The surface covered by this antibody Fv centred on a β-strand of a bacterial ABM domain-containing protein, along with neighbouring helices and loops. It offered acidic side chains on the strand, several arginines around them, and an aromatic, hydrophobic patch.

Target: MTNRTGAVRLSGFLRCASVEDIQLVETHLPEHLRLTRAEPGCISFDVTQTDDPLIWRVEELFVDRAAFDFHQQRTRASEWFAATSAIPRDYEITAVA

Starting Fv: VH: EVQLQQSGAELVKPGASVKLSCTASGFDIRDEPMHWVKQRPEKGLEWIGRIDLLYGNLKYDPKFQDKATITADTSSNTAYLQLSSLTSEDTAVYYCAGGRLFTPKYWGQGTTLTVSS VL: DIQMTQSPASLSASVGETVTITCRASGNIKKDLAWYQQKQGKSPQLLVYNADELADGVPSRFSGSGSGTQYSLKINSLQPEDFGSYYCQHYKGNLLTFGGGTKLEIK

The two are predicted to dock like this:
């Protein structure tokens, strides 16, 4: 997928501290992926486990800032966030020029 | 481009409080963490803490938990460091830094705080 | 709390030499380590994160390495603009802890 002017990209890592954190991610991620990918402004949304089982790579792309803000509002109210909010989110967010 | 612009030098008396500011451009404090770091003259760097508005988290180094208060104002894209009950040990340059949760990549120019009786 | 011991405290070297600065952690930090450069009178700048990943725009003569408790920053073919202070920083346990620093002076 190509980047578009005005698009918002988030990339980085979800850094689990324990097997319990991994289980929370595995339990709640499928629904979070489904709901996020159904958002009208979501271009791509990927969360994949790396070679270190505790570390999950996160790559997100949204059509514009409003789409990203909508996603963040929905996420904060979700079962996904309730379950995983204590897991550090080591992200960088950039606007595509 | 990202710029972090810090407030000017402060000269304050022991026992007072001070509030330092850091205004970002090209960097949205709603999205990425803002850290505060202390550096005493000819001394190393000490992390004070961070605010991560995206996920609602404040984190302090325990040494600063009763000394420092980190806040932010999203409407002005500004983070603040308030230091209370100032002593000569608080004399230092204070940096804001941001861009990542653990490895900040953008740094302000520093604010010199002098606590002098 | 995991402490960082950085060595040497100061180092003199000539342009063109290769230098190595080390940090030892008091416990396993699993490559949760960064290196910063601070030139005199300037703000710190990120050089390396995750022990061995170069930050954007950092010259390839800088490299990080290490695992467990022992980590190193190597500067190949030292340039005049490389003098200044260097700091390691671990981020294990959701806290940021800096080493004591190394002052690099050009002979």
């Amino acid at each position: 997928m190509t980047n578009r002017t005005g698009a918002v990209r988030l990339s980085g890592f979800l850094r689990c501290a324990s097997v319990e954190d991994i289980q929370l991610v595995e339990t709640h991620l499928p629904e979070h992926l489904r709901l996020t990918r159904a958002e009208p402004g979501c271009i791509s949304f990927d969360v994949t486990q790396t070679d270190d089982p505790l570390i999950w790579r996160v790559e997100e792309l949204f059509v514009d800032r409003a789409a990203f803000d909508f996603h963040q509002q929905r996420t904060r109210a979700s079962e996904w966030f309730a379950a995983t909010s204590a897991i550090p989110r080591d992200y960088e967010i950039t606007a595509v020029a | 481009e990202v710029q972090l612009q810090q407030s000017g030098a402060e000269l304050v008396k022991p026992g007072a409080s001070v509030k330092l500011s850091c205004t970002a451009s090209g960097f949205d404090i709603r999205d990425e963490p803002m850290h505060w770091v202390k550096q005493r003259p000819e001394k190393g760097l000490e992390w004070i803490g961070r605010i991560d508005l995206l996920y609602g988290n404040l984190k302090y180094d325990p040494k600063f938990q009763d000394k420092a208060t980190i806040t932010a104002d999203t409407s002005s894209n500004t983070a603040y460091l308030q230091l209370s009950s100032l002593t000569s040990e608080d004399t230092a340059v204070y940096y804001c830094a941001g861009g990542r949760l653990f490895t900040p990549k953008y740094w302000g120019q520093g604010t010199t705080l002098t606590v002098s009786s | 709390d995991i402490q960082m011991t950085q060595s040497p405290a100061s180092l003199s070297a000539s342009v063109g030499e290769t230098v190595t600065i080390t940090c030892r952690a008091s416990g396993n930090i699993k490559k949760d380590l960064a290196w910063y450069q601070q030139k005199q009178g300037k703000s710190p700048q990120l050089l390396v994160y995750n022990a061995d990943e170069l930050a954007d725009g950092v010259p390839s003569r800088f490299s990080g390495s290490g695992s467990g408790t022992q980590y190193s920053l190597k500067i190949n073919s030292l340039q005049p603009e490389d003098f200044g202070s260097y700091y390691c920083q671990h981020y294990k346990g959701n806290l940021l802890t800096f080493g004591g620093g190394t002052k690099l002076e050009i002979k």

Every structure and binding outcome here came from computational prediction, and none was measured. Binder residues are marked HC (heavy chain) or LC (light chain), and unmarked residues belong to the target. Numbering is sequential along each chain.

The first variant was HC R100H in CDR-H3, where the arginine formed a salt bridge with D90, hydrogen-bonded to its backbone and lay against E92. It scored far below the parent, meaning the best design so far. No reliable binding pose emerged. Histidine is shorter and mostly neutral, so it probably could not engage the acidic strand as arginine had.

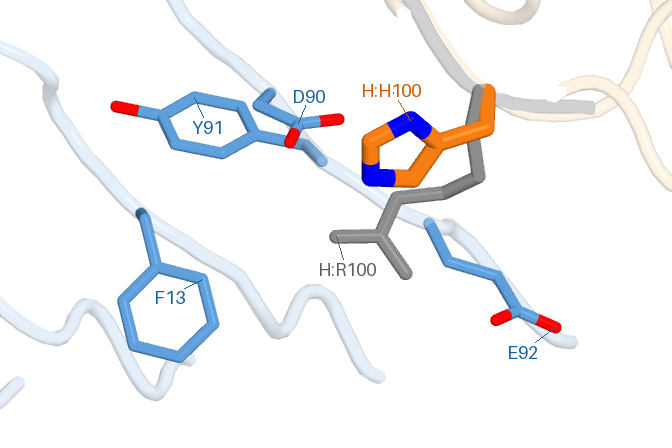
HC R100H overlaid on the parent's pose near D90, Y91 and E92, with the old side chain gray, the new one orange and target residues blue. In every panel, a dashed line is a polar contact in that particular model; a bond that most other predictions lack is treated as absent in the text.

HC D31E and HC Y55H were tried together. The aspartate paired with R65 and touched I93, while the tyrosine rested against F81, R89 and Y91. Predicted affinity fell. HC E31 kept the salt bridge but left I93 and came near the like charge of D69, and HC H55 kept F81 and R89 but lost Y91. Either replacement could have been responsible.

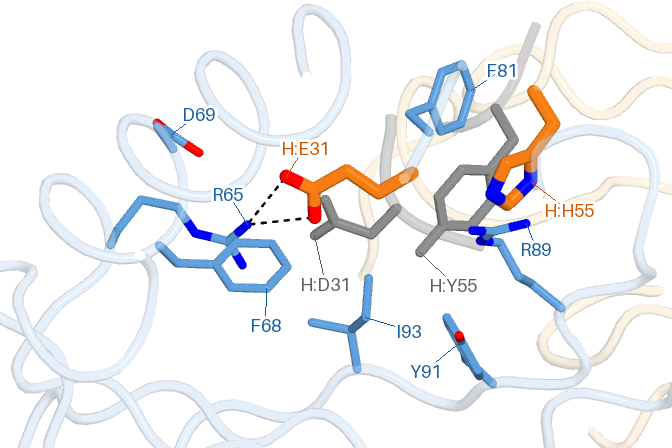
HC D31E and HC Y55H with target R65, D69, F81, R89, Y91 and I93.

HC D31K reversed the charge of that same aspartate beside R65 and I93. The predicted effect was strongly negative, and the complex could not be modelled with confidence. A lysine facing R65 would be expected to turn attraction into repulsion.

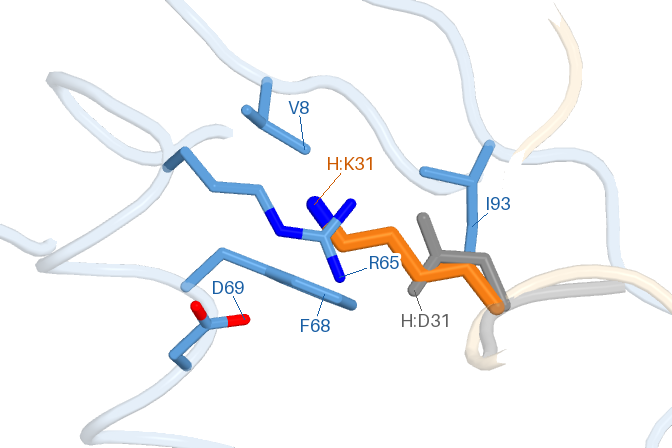
HC D31K overlaid on the parent's pose near target R65, D69 and I93.

HC K105A removed a CDR-H3 lysine that formed a salt bridge with E92. This variant scored far below the parent and had no dependable pose, suggesting that the starting interface relied on that charge pair.

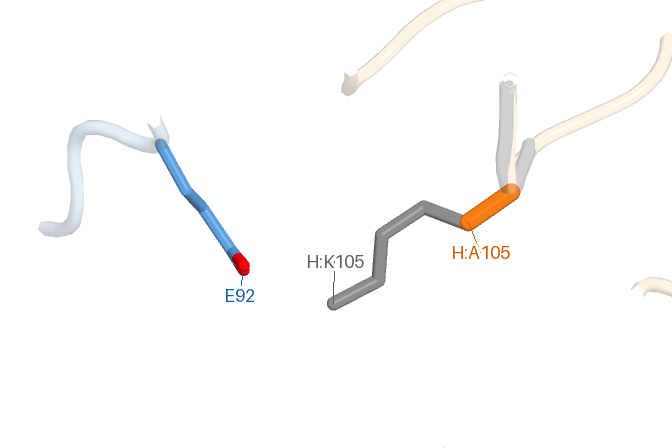
HC K105A overlaid on the parent's pose beside target E92.

HC K105S exchanged the same partner of E92 for a small polar residue. Predicted affinity fell sharply, again with the pose uncertain. In this background, a hydroxyl apparently could not stand in for lysine's charge and reach.

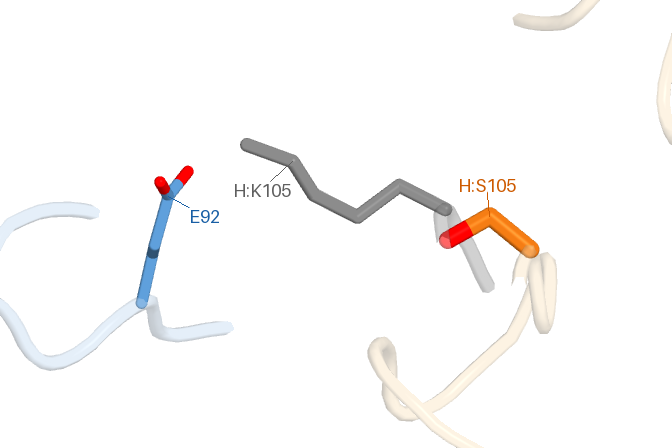
HC K105S with target E92.

HC L101D changed a CDR-H3 leucine that sat against P88 and D90 and made a backbone hydrogen bond to D90. The predicted effect was large and negative, leaving no convincing pose. Aspartate likely gave up nonpolar contact while bringing a negative charge next to D90.

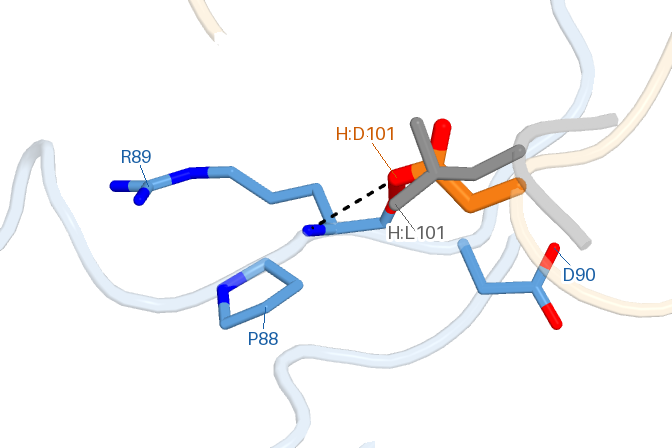
HC L101D with target P88, R89 and D90.

HC E32K reversed a charge in CDR-H1, where the glutamate hydrogen-bonded to the backbone of I93. Predicted affinity rose, and this variant became the parent. The lysine only grazed E92 and I93, but HC L54 gained contact with F68 and I93 and a backbone hydrogen bond to Q72. A positive residue near the acidic strand may have let the heavy-chain loops settle more favorably.

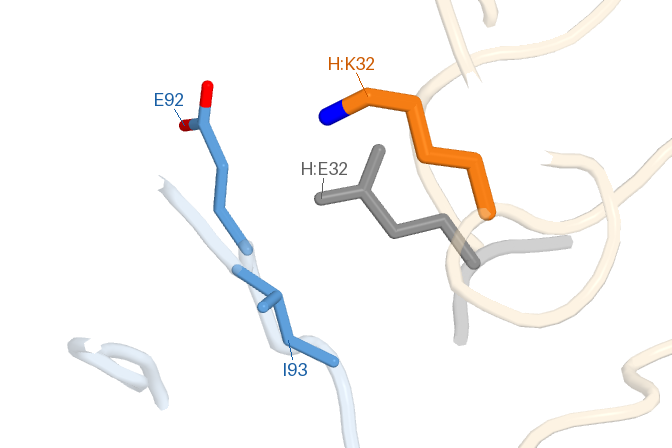
HC E32K with target E92 and I93.

HC K105A was then tried on this parent, in which the lysine had no persistent target contact. It scored above the parent and was kept. The alanine made no stable contact either, but HC R100 gained a salt bridge with E92, and HC L54 settled against Q72. With HC K32 present, HC K105 was plausibly dispensable, and its removal may have left E92 to HC R100. The same replacement thus had opposite outcomes in two backgrounds.

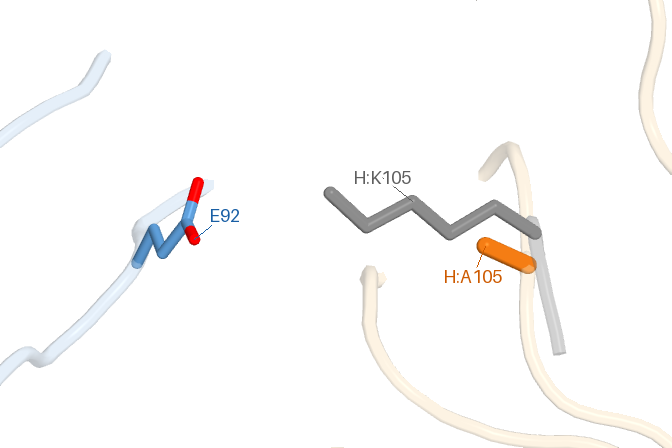
HC K105A with target E92.

HC R30L replaced a CDR-H1 arginine lying close to the like charge of R65. The predicted effect was positive, and the leucine was carried forward. It only brushed R65, so relief of repulsion was a likelier explanation than new packing.

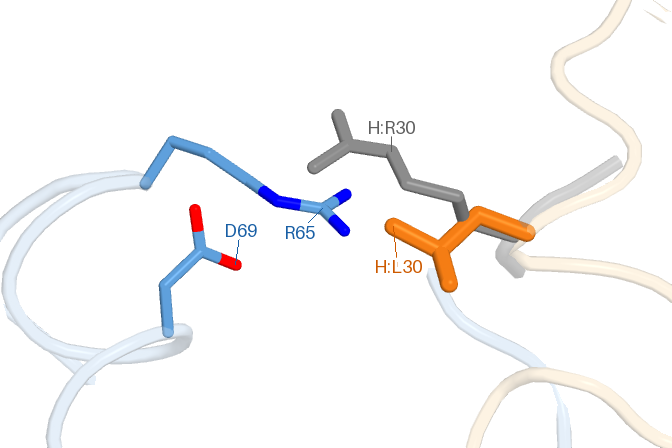
HC R30L with target R65 and D69.

The next variant combined HC N57Q in CDR-H2 with LC K92H in CDR-L3. The asparagine had marginal contact with S85, and the lysine had no lasting target partner. Predicted affinity rose, so both replacements stayed. HC Q57 hydrogen-bonded to the S85 backbone, perhaps thanks to its extra length, while LC H92 remained unengaged. In addition, HC P33 and HC D52 closed against Y91, with HC D52 hydrogen-bonding to it. Neither replacement was tested alone, so the credit could not be assigned.

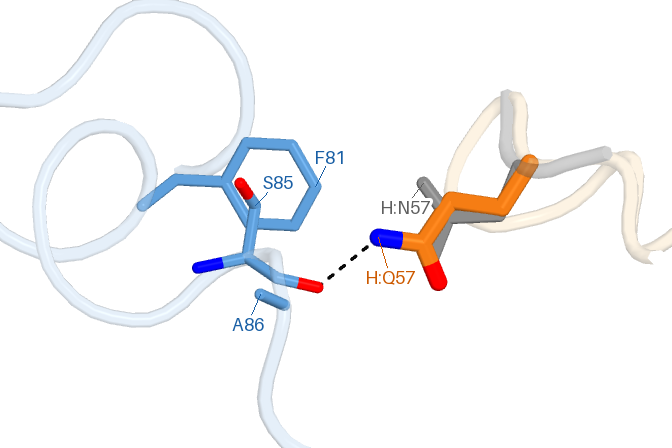
HC N57Q with target F81, S85 and A86.

LC D32S changed the CDR-L1 aspartate that formed a salt bridge with R15. It scored below the parent. Serine found no steady partner, and the contacts of HC P33 and HC D52 with Y91 also disappeared. Losing the charge pair was the simplest explanation.

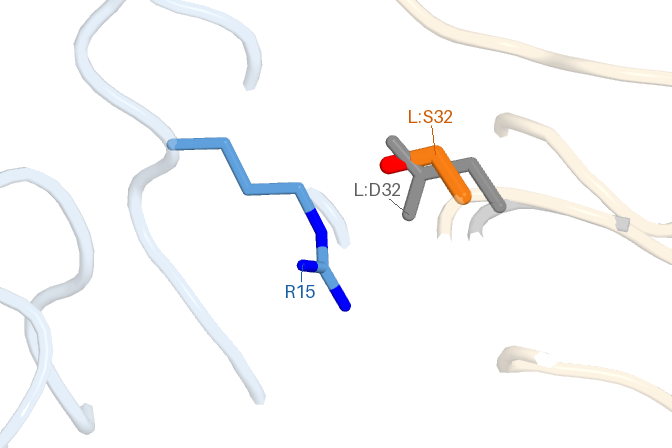
LC D32S with target R15.

HC G56T added a side chain at a CDR-H2 glycine that lightly touched R76. The predicted effect was negative. Threonine made no consistent target contact, and HC P33 and HC D52 again lost Y91. The local contacts explained little, though a β-branched residue may have disturbed a loop shape that glycine allowed.

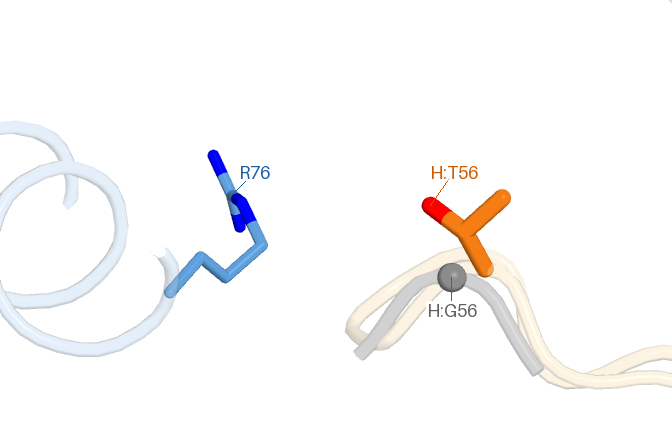
HC G56T with target R76.

HC Y55M put a flexible side chain in place of the ring lying against F81, R89 and Y91. Predicted affinity fell steeply. Methionine kept F81 and R89 but missed Y91, as histidine had, and the HC P33 and HC D52 contacts with Y91 went too. Spanning this patch seemed to require a large aromatic ring.

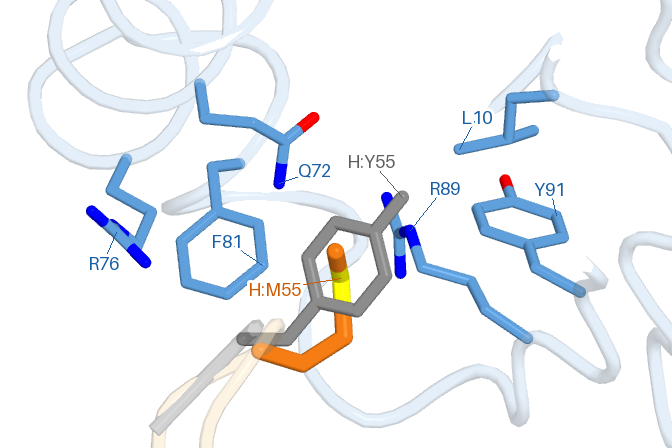
HC Y55M with target F81, R89 and Y91.

HC L54I moved the branch point of a CDR-H2 leucine nestled among F68, Q72, Y91 and I93, with a backbone hydrogen bond to R76. The variant scored far below the parent. Isoleucine retained Q72, I93 and the hydrogen bond but lost F68 and Y91, and HC P33 and HC D52 also parted from Y91. The two side chains are equal in size and similarly hydrophobic, so shape was the probable cause.

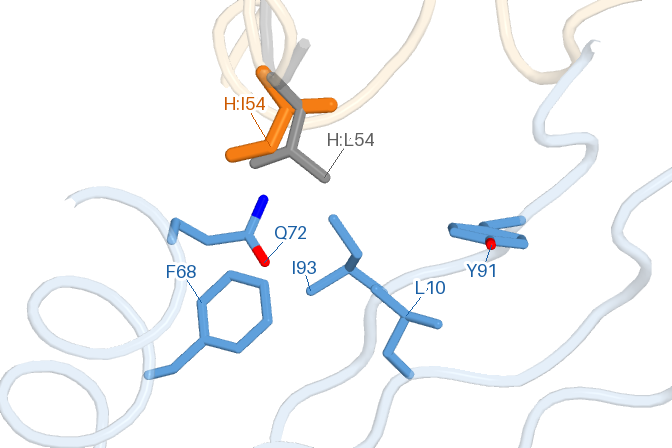
HC L54I with target F68, Q72, Y91 and I93.

HC R100Q neutralized the arginine that by now bridged both D90 and E92, hydrogen-bonded to the Y91 backbone and lay along Y91 and E92. The predicted effect was strongly negative. Glutamine held no stable target contact, and Y91 lost HC P33 and HC D52. Together with the histidine result, this pointed to a need for both length and positive charge.

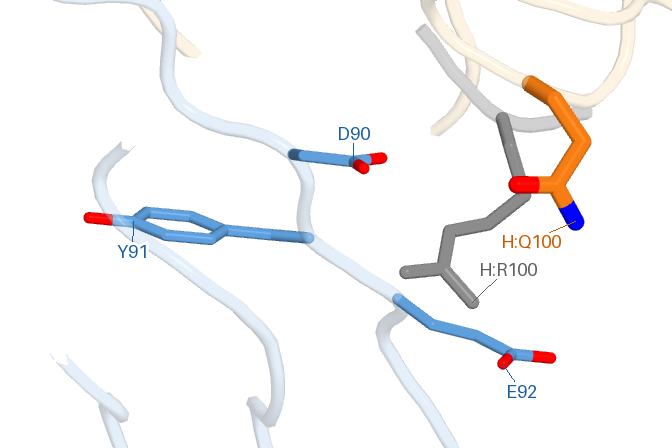
HC R100Q with target D90, Y91 and E92.

HC K32A shortened the lysine introduced earlier, which in this parent only skimmed Y91. Predicted affinity fell by a large margin. Alanine had no persistent contact, and HC P33 and HC D52 came away from Y91. The lysine's slight direct contact did not explain such a drop, but its charge or bulk may have supported the surrounding interface. Those Y91 contacts vanished in every variant of this parent, so their loss may have reflected a generally less settled complex.

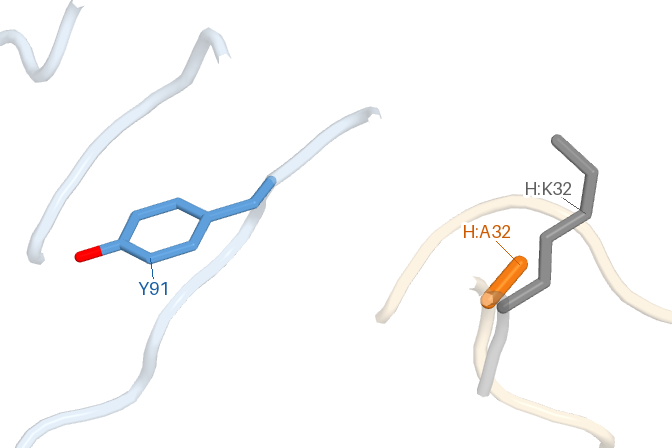
HC K32A with target Y91.

The best design overall carried HC R30L, HC E32K, HC N57Q, HC K105A and LC K92H. It scored far above the starting Fv, and its interface was predicted with confidence.

Final Fv: VH: EVQLQQSGAELVKPGASVKLSCTASGFDILDKPMHWVKQRPEKGLEWIGRIDLLYGQLKYDPKFQDKATITADTSSNTAYLQLSSLTSEDTAVYYCAGGRLFTPAYWGQGTTLTVSS VL: DIQMTQSPASLSASVGETVTITCRASGNIKKDLAWYQQKQGKSPQLLVYNADELADGVPSRFSGSGSGTQYSLKINSLQPEDFGSYYCQHYHGNLLTFGGGTKLEIK

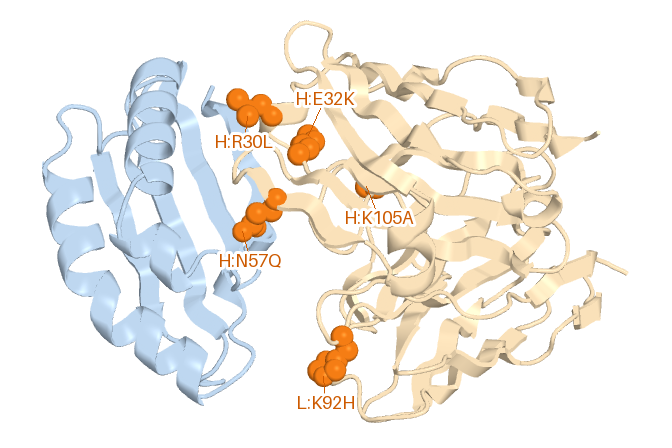
The whole final complex, with the target pale blue, the binder pale orange and side chains that differ from the start as orange spheres.

Against this target, the predictions favored charges matched site by site: arginine at HC 100 for D90 and E92, aspartate at HC 31 for R65, and aspartate at LC 32 for R15. They also favored closely fitted packing, with leucine at HC 54 and tyrosine at HC 55 around Y91, and a nonpolar residue at HC 101 against P88. At the margins, they preferred lysine at HC 32, leucine over arginine at HC 30, glycine at HC 56, and HC Q57 together with LC H92. Alanine at HC 105 was favored only once HC K32 was in place. The things to avoid were positive charge near R65, negative charge near D90, shortened or neutralized partners in working salt bridges, and replacements, however conservative, that gave up contact with Y91.